Researcher: A lone tryptophan sits in a helix of our target, a DUF3175 domain-containing protein from Comamonadaceae. The binder is a nanobody, numbered sequentially rather than by an antibody scheme.

The target sequence is MTDTELTFTTALARVKFPPRCSCLKFVDSMVWFSQTRRGKQLTPAQSKYLASCVIRFQRQINANLVERARKELERLKAAEQGGGGAA

The nanobody starts as QVQLQESGGGLVQAGSSLRLACAATGSTVSDLIMGWYRQAPGKQRGMVAIIFNSGRTPYADSVKGRFTISRDNAKNTVYLQMNSLKPEDTATYYCHAYTLDDSTVPVRVYDYWGQGTQVTVSS

This is the structural model for those sequences.
């Protein structure tokens, strides 16, 4: 988990989620991961979903951190699509 | 500045119970993600239990069903109730908290550790 991902996770852990929100269990899992496997990498799917959760709950999160999440999500999407072999 | 103070450790017989407490100052426990860790001599520090802001409380498999983490917001304290203690539970137990300081740019995560409390379980 990168320092950026730890920061996203910590911000989301303070969010008040609606009942049965899909982000709730995911955020709990990311907090557990950060405390047990901090030196290990998330999967690209986990990294994208983490950033998307920050954006989804932007009203409860620092605006600078939300902007970092928008940039991170775009970077991850571009990296996934750029595997086609352009020269 | 957050400070964490553990208490409640001691020497007990196998099968006994203990209750650890972690009193926080400088922040409210409801604003922190808190947990208990333990370290036996010669081993790495390992996670025991976490209490999330959601109220969910995951446990390490080795303590599941025997240990219970809880939070008392009025006393600004997190507890670990340890039942059916085994010699393998012998360790220094640490309270841990982390939070986000979003008053700064860049936004930063801060970790806080207590000084530890010894739990010794004799057979």
């Amino acid at each position: 988990m990168t320092d950026t991902e730890l920061t996203f996770t910590t911000a989301l852990a303070r969010v008040k989620f609606p009942p049965r929100c899909s982000c709730l269990k995911f955020v709990d899992s990311m907090v557990w991961f950060s405390q047990t496997r901090r030196g290990k990498q998330l999967t690209p799917a986990q990294s994208k979903y983490l950033a998307s959760c920050v954006i989804r709950f932007q009203r409860q999160i620092n605006a600078n951190l939300v902007e970092r999440a928008r940039k991170e999500l775009e970077r991850l999407k571009a990296a996934e699509q750029g595997g086609g072999g352009a020269a | 500045q957050v400070q964490l103070q553990e208490s409640g450790g001691g020497l007990v017989q196998a099968g006994s119970s203990l209750r650890l407490a972690c009193a926080a100052t400088g922040s409210t426990v409801s604003d922190l993600i808190m947990g208990w860790y333990r370290q036996a001599p010669g081993k790495q520090r390992g996670m025991v239990a976490i209490i999330f802001n959601s109220g969910r409380t995951p446990y390490a498999d080795s303590v599941k069903g025997r240990f219970t983490i809880s939070r008392d917001n009025a006393k600004n304290t997190v507890y670990l109730q340890m039942n059916s203690l085994k010699p393998e539970d012998t360790a220094t137990y640490y309270c841990h908290a982390y939070t986000l300081d979003d008053s700064t740019v860049p936004v930063r995560v801060y970790d806080y550790w207590g000084q530890g409390t010894q739990v010794t379980v004799s057979s």

Modeller: Every structure and binding effect here is computed, with no assay behind it. Each step makes swaps in the best nanobody so far, the template, and is compared with it. The starting template has no reliable predicted pose.

Researcher: Would R56→W/Y59→F, in CDR2, be a gain or a loss for binding?

Modeller: A predicted loss, so the template stays. The swaps remove a positive charge and a hydroxyl, but neither design docks convincingly, so contacts cannot say why.

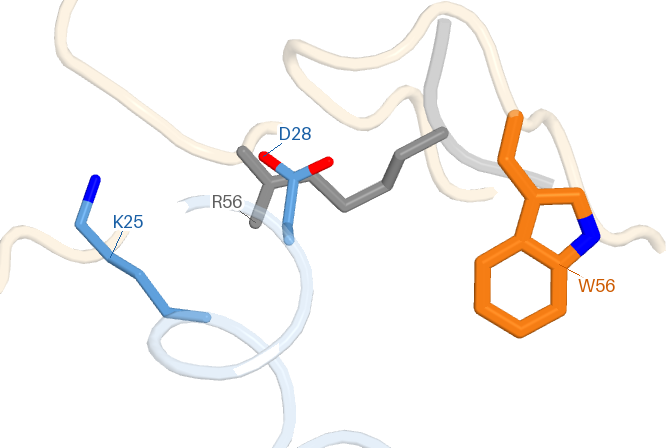
R56→W near target K25 and D28, with the old side chain gray, the new one orange and target residues blue. Throughout, dashed lines are the polar contacts of just the one model drawn; the text goes by what most predictions agree on, which may be fewer bonds.

Researcher: Classify Y98→F/V107→L, in CDR3: enhancing, neutral or detrimental?

Modeller: Enhancing, by prediction, and this becomes the template. A credible pose emerges, with F98 against the target's T10 and Q35, and L107 against its N62 and L65. Shedding a hydroxyl may ease burial of the ring, and leucine reaches farther than valine, but their contributions cannot be separated.

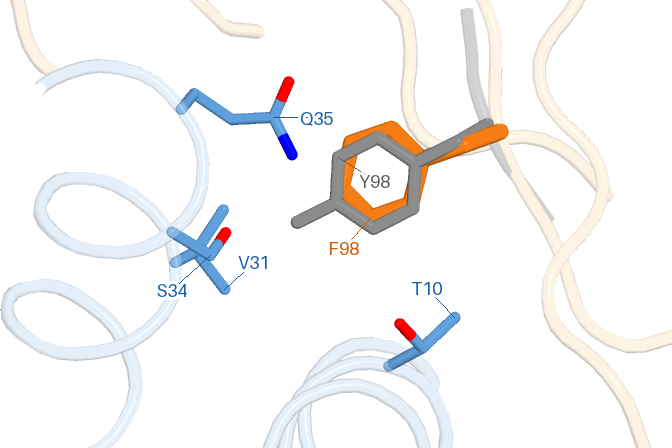
Y98→F among target T10, V31, S34 and Q35.

Researcher: How does Y59→V/T99→V fare against the template?

Modeller: It fares worse in the model and is dropped. Position 59 only grazes the target's W32 either way, while V99 loses threonine's light touch on target T10 and R14. New contacts form elsewhere, but binder R56, A60 and F98 part from target L24, W32 and T10, respectively. The interface may have shifted unfavorably.

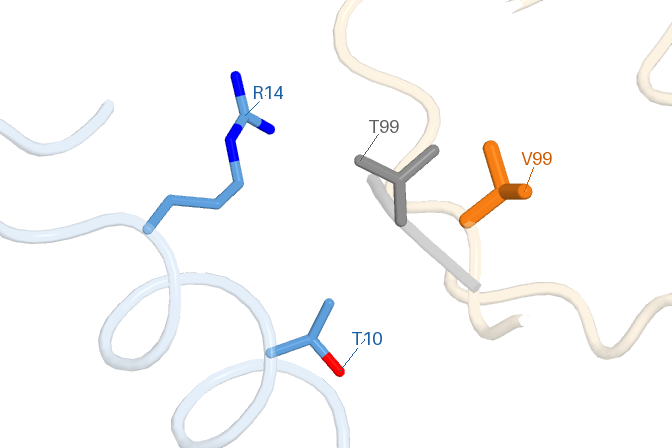
T99→V beside target T10 and R14.

Researcher: Is binding lost with F98→Q/L100→F, in CDR3?

Modeller: Yes, predicted binding declines sharply, and the pose becomes uncertain. In the template, which stays, F98 meets the target's T10 and Q35, while L100 nestles among its T7, T10, A11 and R14, with a backbone hydrogen bond to R14. A polar amide at 98 or a bulky ring at 100 could spoil that fit.

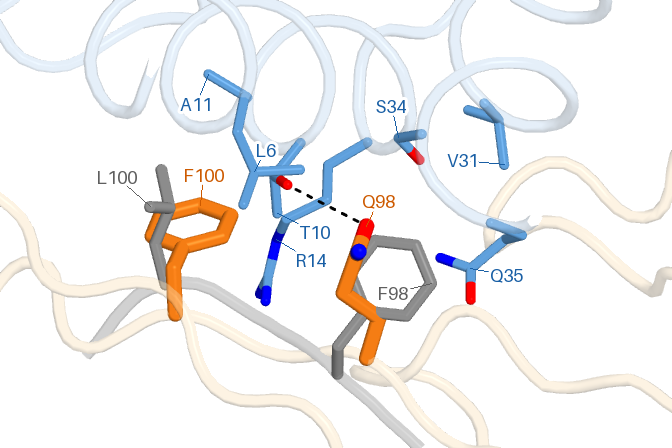
F98→Q/L100→F with target L6, T10, A11, R14, V31 and Q35.

Researcher: True or false: I33→N in CDR1 and F52→L in CDR2 would together cost some binding.

Modeller: False; the pair is predicted to gain binding and joins the template. I33 rested on the target's A13 and F52 on its D28 and V31, whereas both replacements only brush the surface. Binder Y37 gains a hydrogen bond to the backbone of target Q35. Less bulk may let the nanobody settle differently, though the lighter contacts alone don't explain the gain.

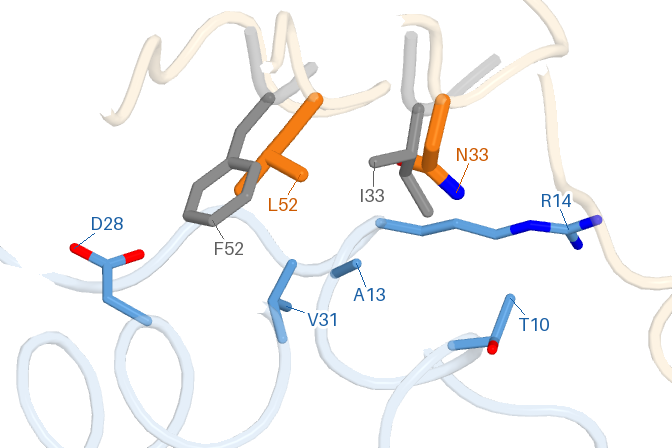
I33→N/F52→L facing target T10, A13, D28 and V31.

Researcher: What would you expect from F98→L/P106→V, in CDR3?

Modeller: Expect much weaker binding, so we keep the template. L98 merely skims the target's T10 and Q35, where the ring sat firmly, and binder L100 leaves target T7. V106 gains a backbone hydrogen bond to target R68, which proline only grazed, and neighboring residues add contacts too. Those apparently cannot offset losing the ring, proline's rigidity, or both.

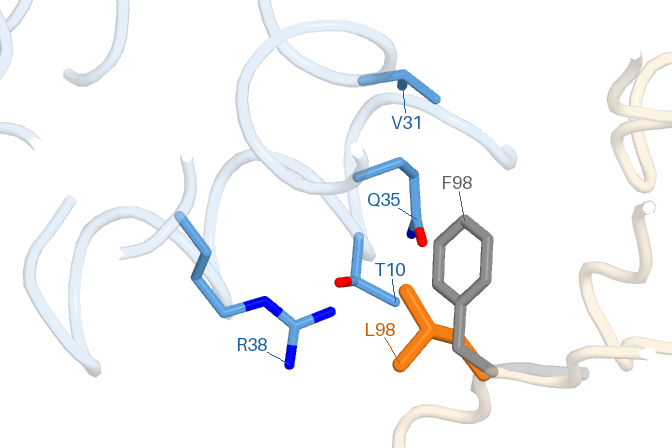
F98→L near target T10, V31, Q35 and R38.

Researcher: Is R56→L/P106→L a gain or a loss?

Modeller: A large predicted loss, and it is discarded. R56 lies along the target's F17 and L24 and forms a salt bridge with its D28. Leucine touches D28 but cannot pair with its charge, a plausible cause. However, L106 also has no stable contact, and binder L100 stops packing against target R14.

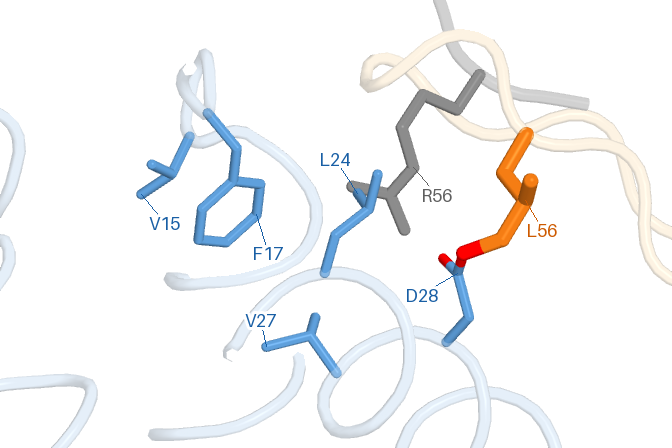
R56→L with target F17, L24 and D28.

Researcher: How would you classify I50→R in CDR2 with D111→N in CDR3?

Modeller: Strongly detrimental in the prediction, leaving the template unchanged. R50 presses on the target's Q35, where isoleucine lightly touched V31 and Q35, and N111 loses aspartate's salt bridge to target R38. Placing a charge near hydrophobic V31 and W32 on the target may be costly, as may breaking that bridge.

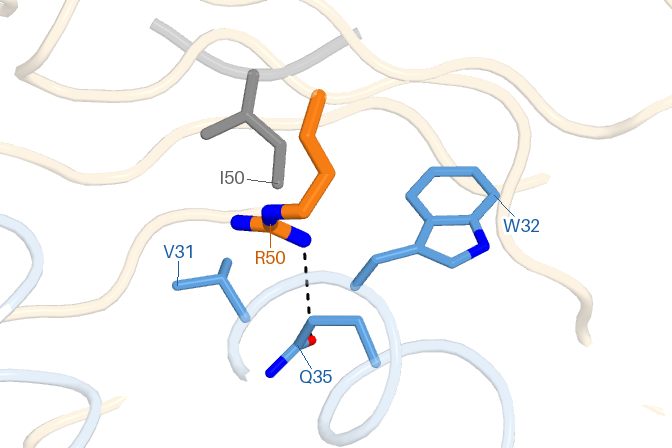
I50→R beside target V31, W32 and Q35.

Researcher: How does L100→N/L107→Q compare, back in CDR3?

Modeller: It fares worse computationally and isn't kept. N100 hydrogen-bonds to the backbone of target T7 and still meets T10, but loses A11 and R14. Q107 trades packing against target N62 and L65 for side-chain hydrogen bonds to N62 and R68. Such bonds compete with water, so they probably repay less than burying the leucines does.

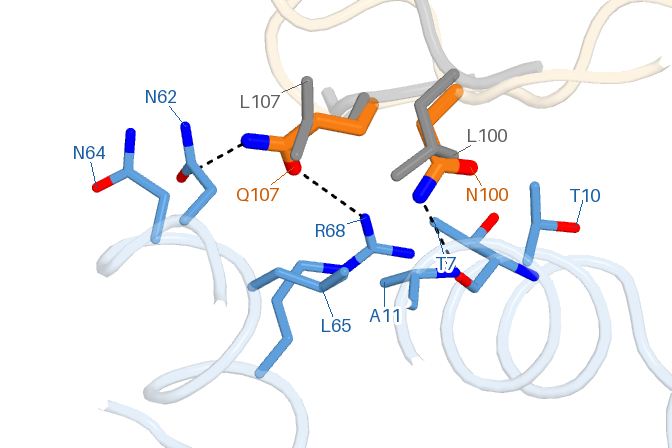
L100→N/L107→Q with target T7, T10, A11, N62, L65 and R68.

Researcher: Is binding lost with S54→E/R56→V, in CDR2?

Modeller: Yes, modelled binding falls steeply, with no trustworthy pose, and the template stands. S54 lightly touched the target from A13 to K16. Glutamate brings bulk and negative charge there, while valine removes the salt bridge to target D28. Either could hurt.

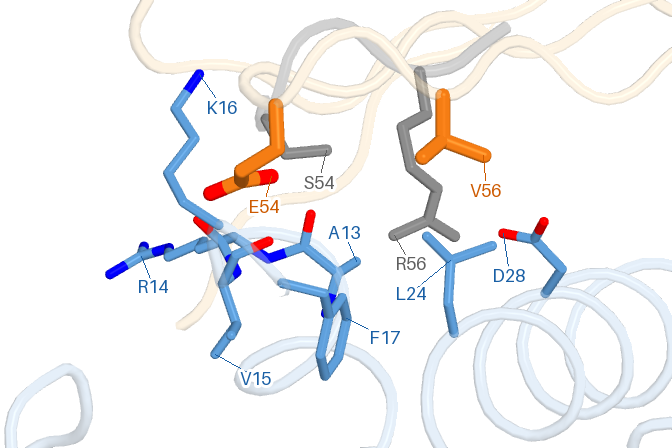
S54→E/R56→V, laid onto the earlier design's pose, near target A13 to F17, L24 and D28.

Researcher: True or false: N53→Q in CDR2 with F98→Q would cost binding.

Modeller: True, much is predicted to be lost, so neither is retained. Q53 keeps asparagine's contact with the target's R14 and adds a hydrogen bond. But Q98 keeps target T10 without Q35, binder Y37 loses its bond to the Q35 backbone, and binder L100 leaves target T7 and T10. This suggests the ring at 98 supports the surrounding interface.

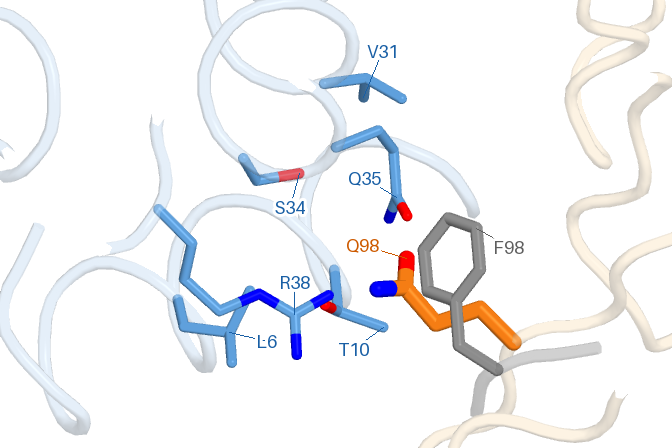
F98→Q among target T10, V31, S34 and Q35.

Researcher: What should we expect of S54→N/P58→L, in CDR2?

Modeller: Expect stronger binding, probably, and this is the new template. Where serine hovered, N54 hydrogen-bonds to the backbone of the target's A13 and V15 and packs against A13 and R14. L58 extends proline's contact with target W32 to D28 and V31. An amide suits exposed backbone and leucine a hydrophobic helix face, so both may contribute.

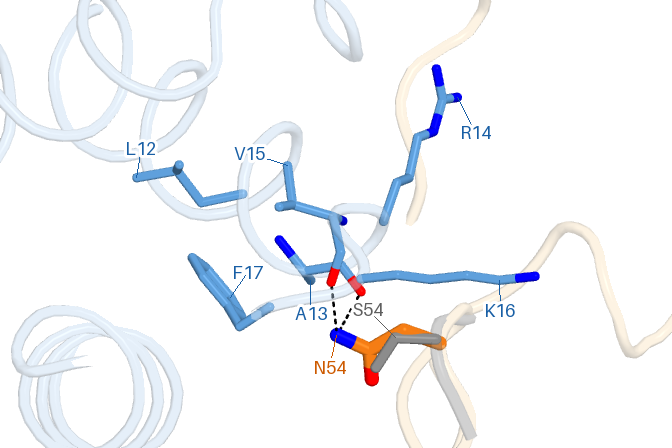
S54→N along target L12 to F17.

Researcher: Would N53→P/D111→Y be a gain or a loss?

Modeller: A computed gain, carried forward. P53 covers the target's A13 as well as R14, and may stiffen CDR2. Y111 gives up the salt bridge to target R38 and lies against L6, so that bridge appears replaceable. Binder H96 and T99 gain hydrogen bonds to target Q35 and R14, respectively, although binder I50 and N54 lose their packing on those same residues.

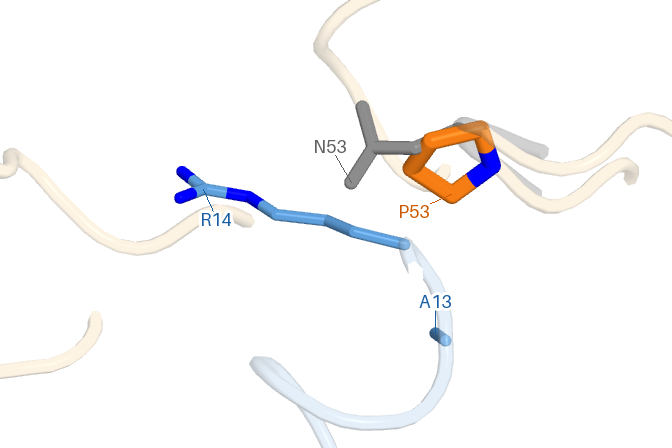
N53→P against target A13 and R14.

Researcher: Is P53→R/R56→E enhancing, neutral or detrimental?

Modeller: Highly detrimental by prediction, with no dependable pose, so the template holds. Arginine replaces a proline that sat against the target's positive R14, and glutamate replaces the partner of its negative D28. Like charges would face each other at both places, and repulsion is a likely explanation.

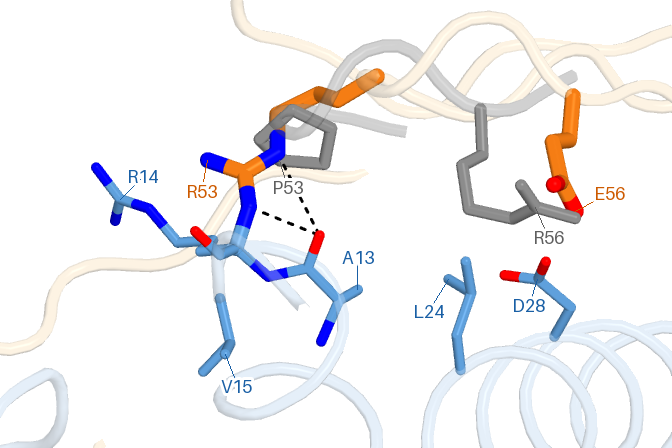
P53→R/R56→E with target A13, R14, L24 and D28.

Researcher: How does Y59→F/F98→W fare?

Modeller: About equally in the model, so the template is unchanged. Position 59 still just brushes the target's W32. W98 keeps target Q35 but loses T10, while binder I50 picks up target V31 and Q35. A larger aromatic seems tolerable at 98, without an evident benefit.

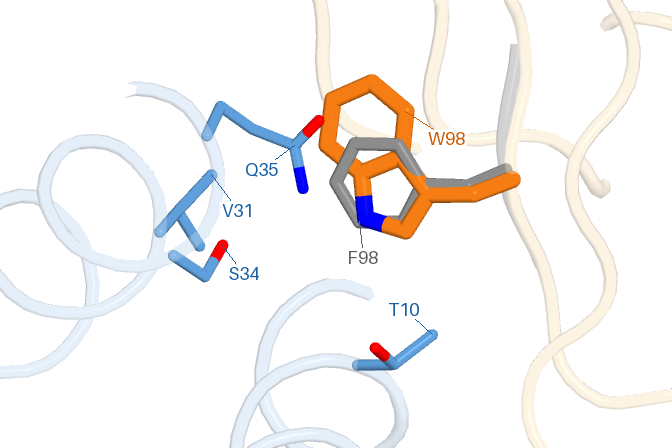
F98→W near target T10, V31, S34 and Q35.

Researcher: Is binding lost with N54→G/L58→Y?

Modeller: Yes, predicted binding drops heavily, and the pair is set aside. Glycine loses all of N54's steady contacts, including the hydrogen bonds to the backbone of target A13 and V15. Y58 adds a hydrogen bond to target D28 and keeps W32, but lacks leucine's contact with V31. The new bond seems a poor exchange.

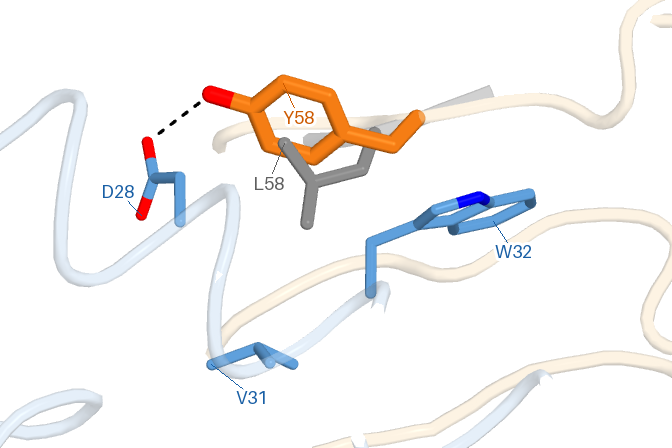
L58→Y against target D28, V31 and W32.

Researcher: True or false: L52→P/N54→I would cost binding.

Modeller: True, binding is predicted to decline, and the template remains. L52 packed against the target's A13 and V31, whereas proline only grazes A13. I54 reaches target K16, but its side chain cannot hydrogen-bond, and the bonds to A13 and V15 vanish. Binder R56 also loses packing on target L24 and D28, suggesting a wider disturbance of CDR2.

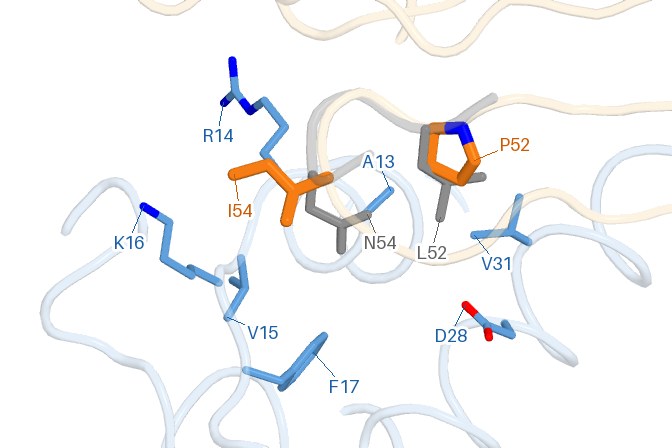
L52→P/N54→I with target A13, V15, K16, D28 and V31.

Researcher: Which design is best overall?

Modeller: The one carrying I33→N/F52→L/N53→P/S54→N/P58→L/Y98→F/V107→L/D111→Y. It is predicted to bind far better than the start, with a confidently modelled interface.

Its sequence is QVQLQESGGGLVQAGSSLRLACAATGSTVSDLNMGWYRQAPGKQRGMVAIILPNGRTLYADSVKGRFTISRDNAKNTVYLQMNSLKPEDTATYYCHAFTLDDSTVPLRVYYYWGQGTQVTVSS

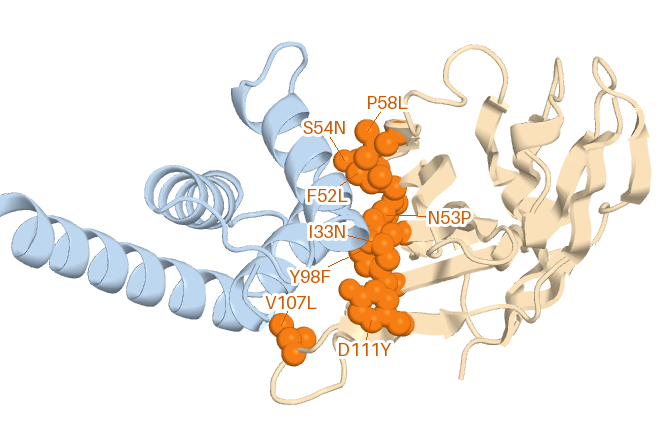
The whole final complex, with the target pale blue, the binder pale orange and side chains that differ from the start as orange spheres.

Researcher: What does this target want from a binder?

Modeller: The predictions favor hydrophobic cover for its helices, with a few well-placed polar partners. Binder M47, I50, L58 and A60 gather around the target's W32, and L52 spans its A13 and V31. In CDR3, they favor phenylalanine at 98, with tryptophan tolerated, against target Q35; leucine at 100 against target T7 and A11; leucine at 107 against target L65; and V109 and Y111 over target L6.

For polar partners, they favor arginine at 56 opposite target D28, and asparagine at 54 for the backbone of target A13 and V15, with proline beside it at 53. Binder Y37 and H96 hydrogen-bond to target Q35, while binder T99 and D102 engage target R14.

Since the swaps come in pairs, individual credit is uncertain. Still, the predictions argue against replacing R56 or N54, putting a non-aromatic residue at 98, making both CDR3 leucines at 100 and 107 polar, or setting like charges opposite the target's R14 and D28.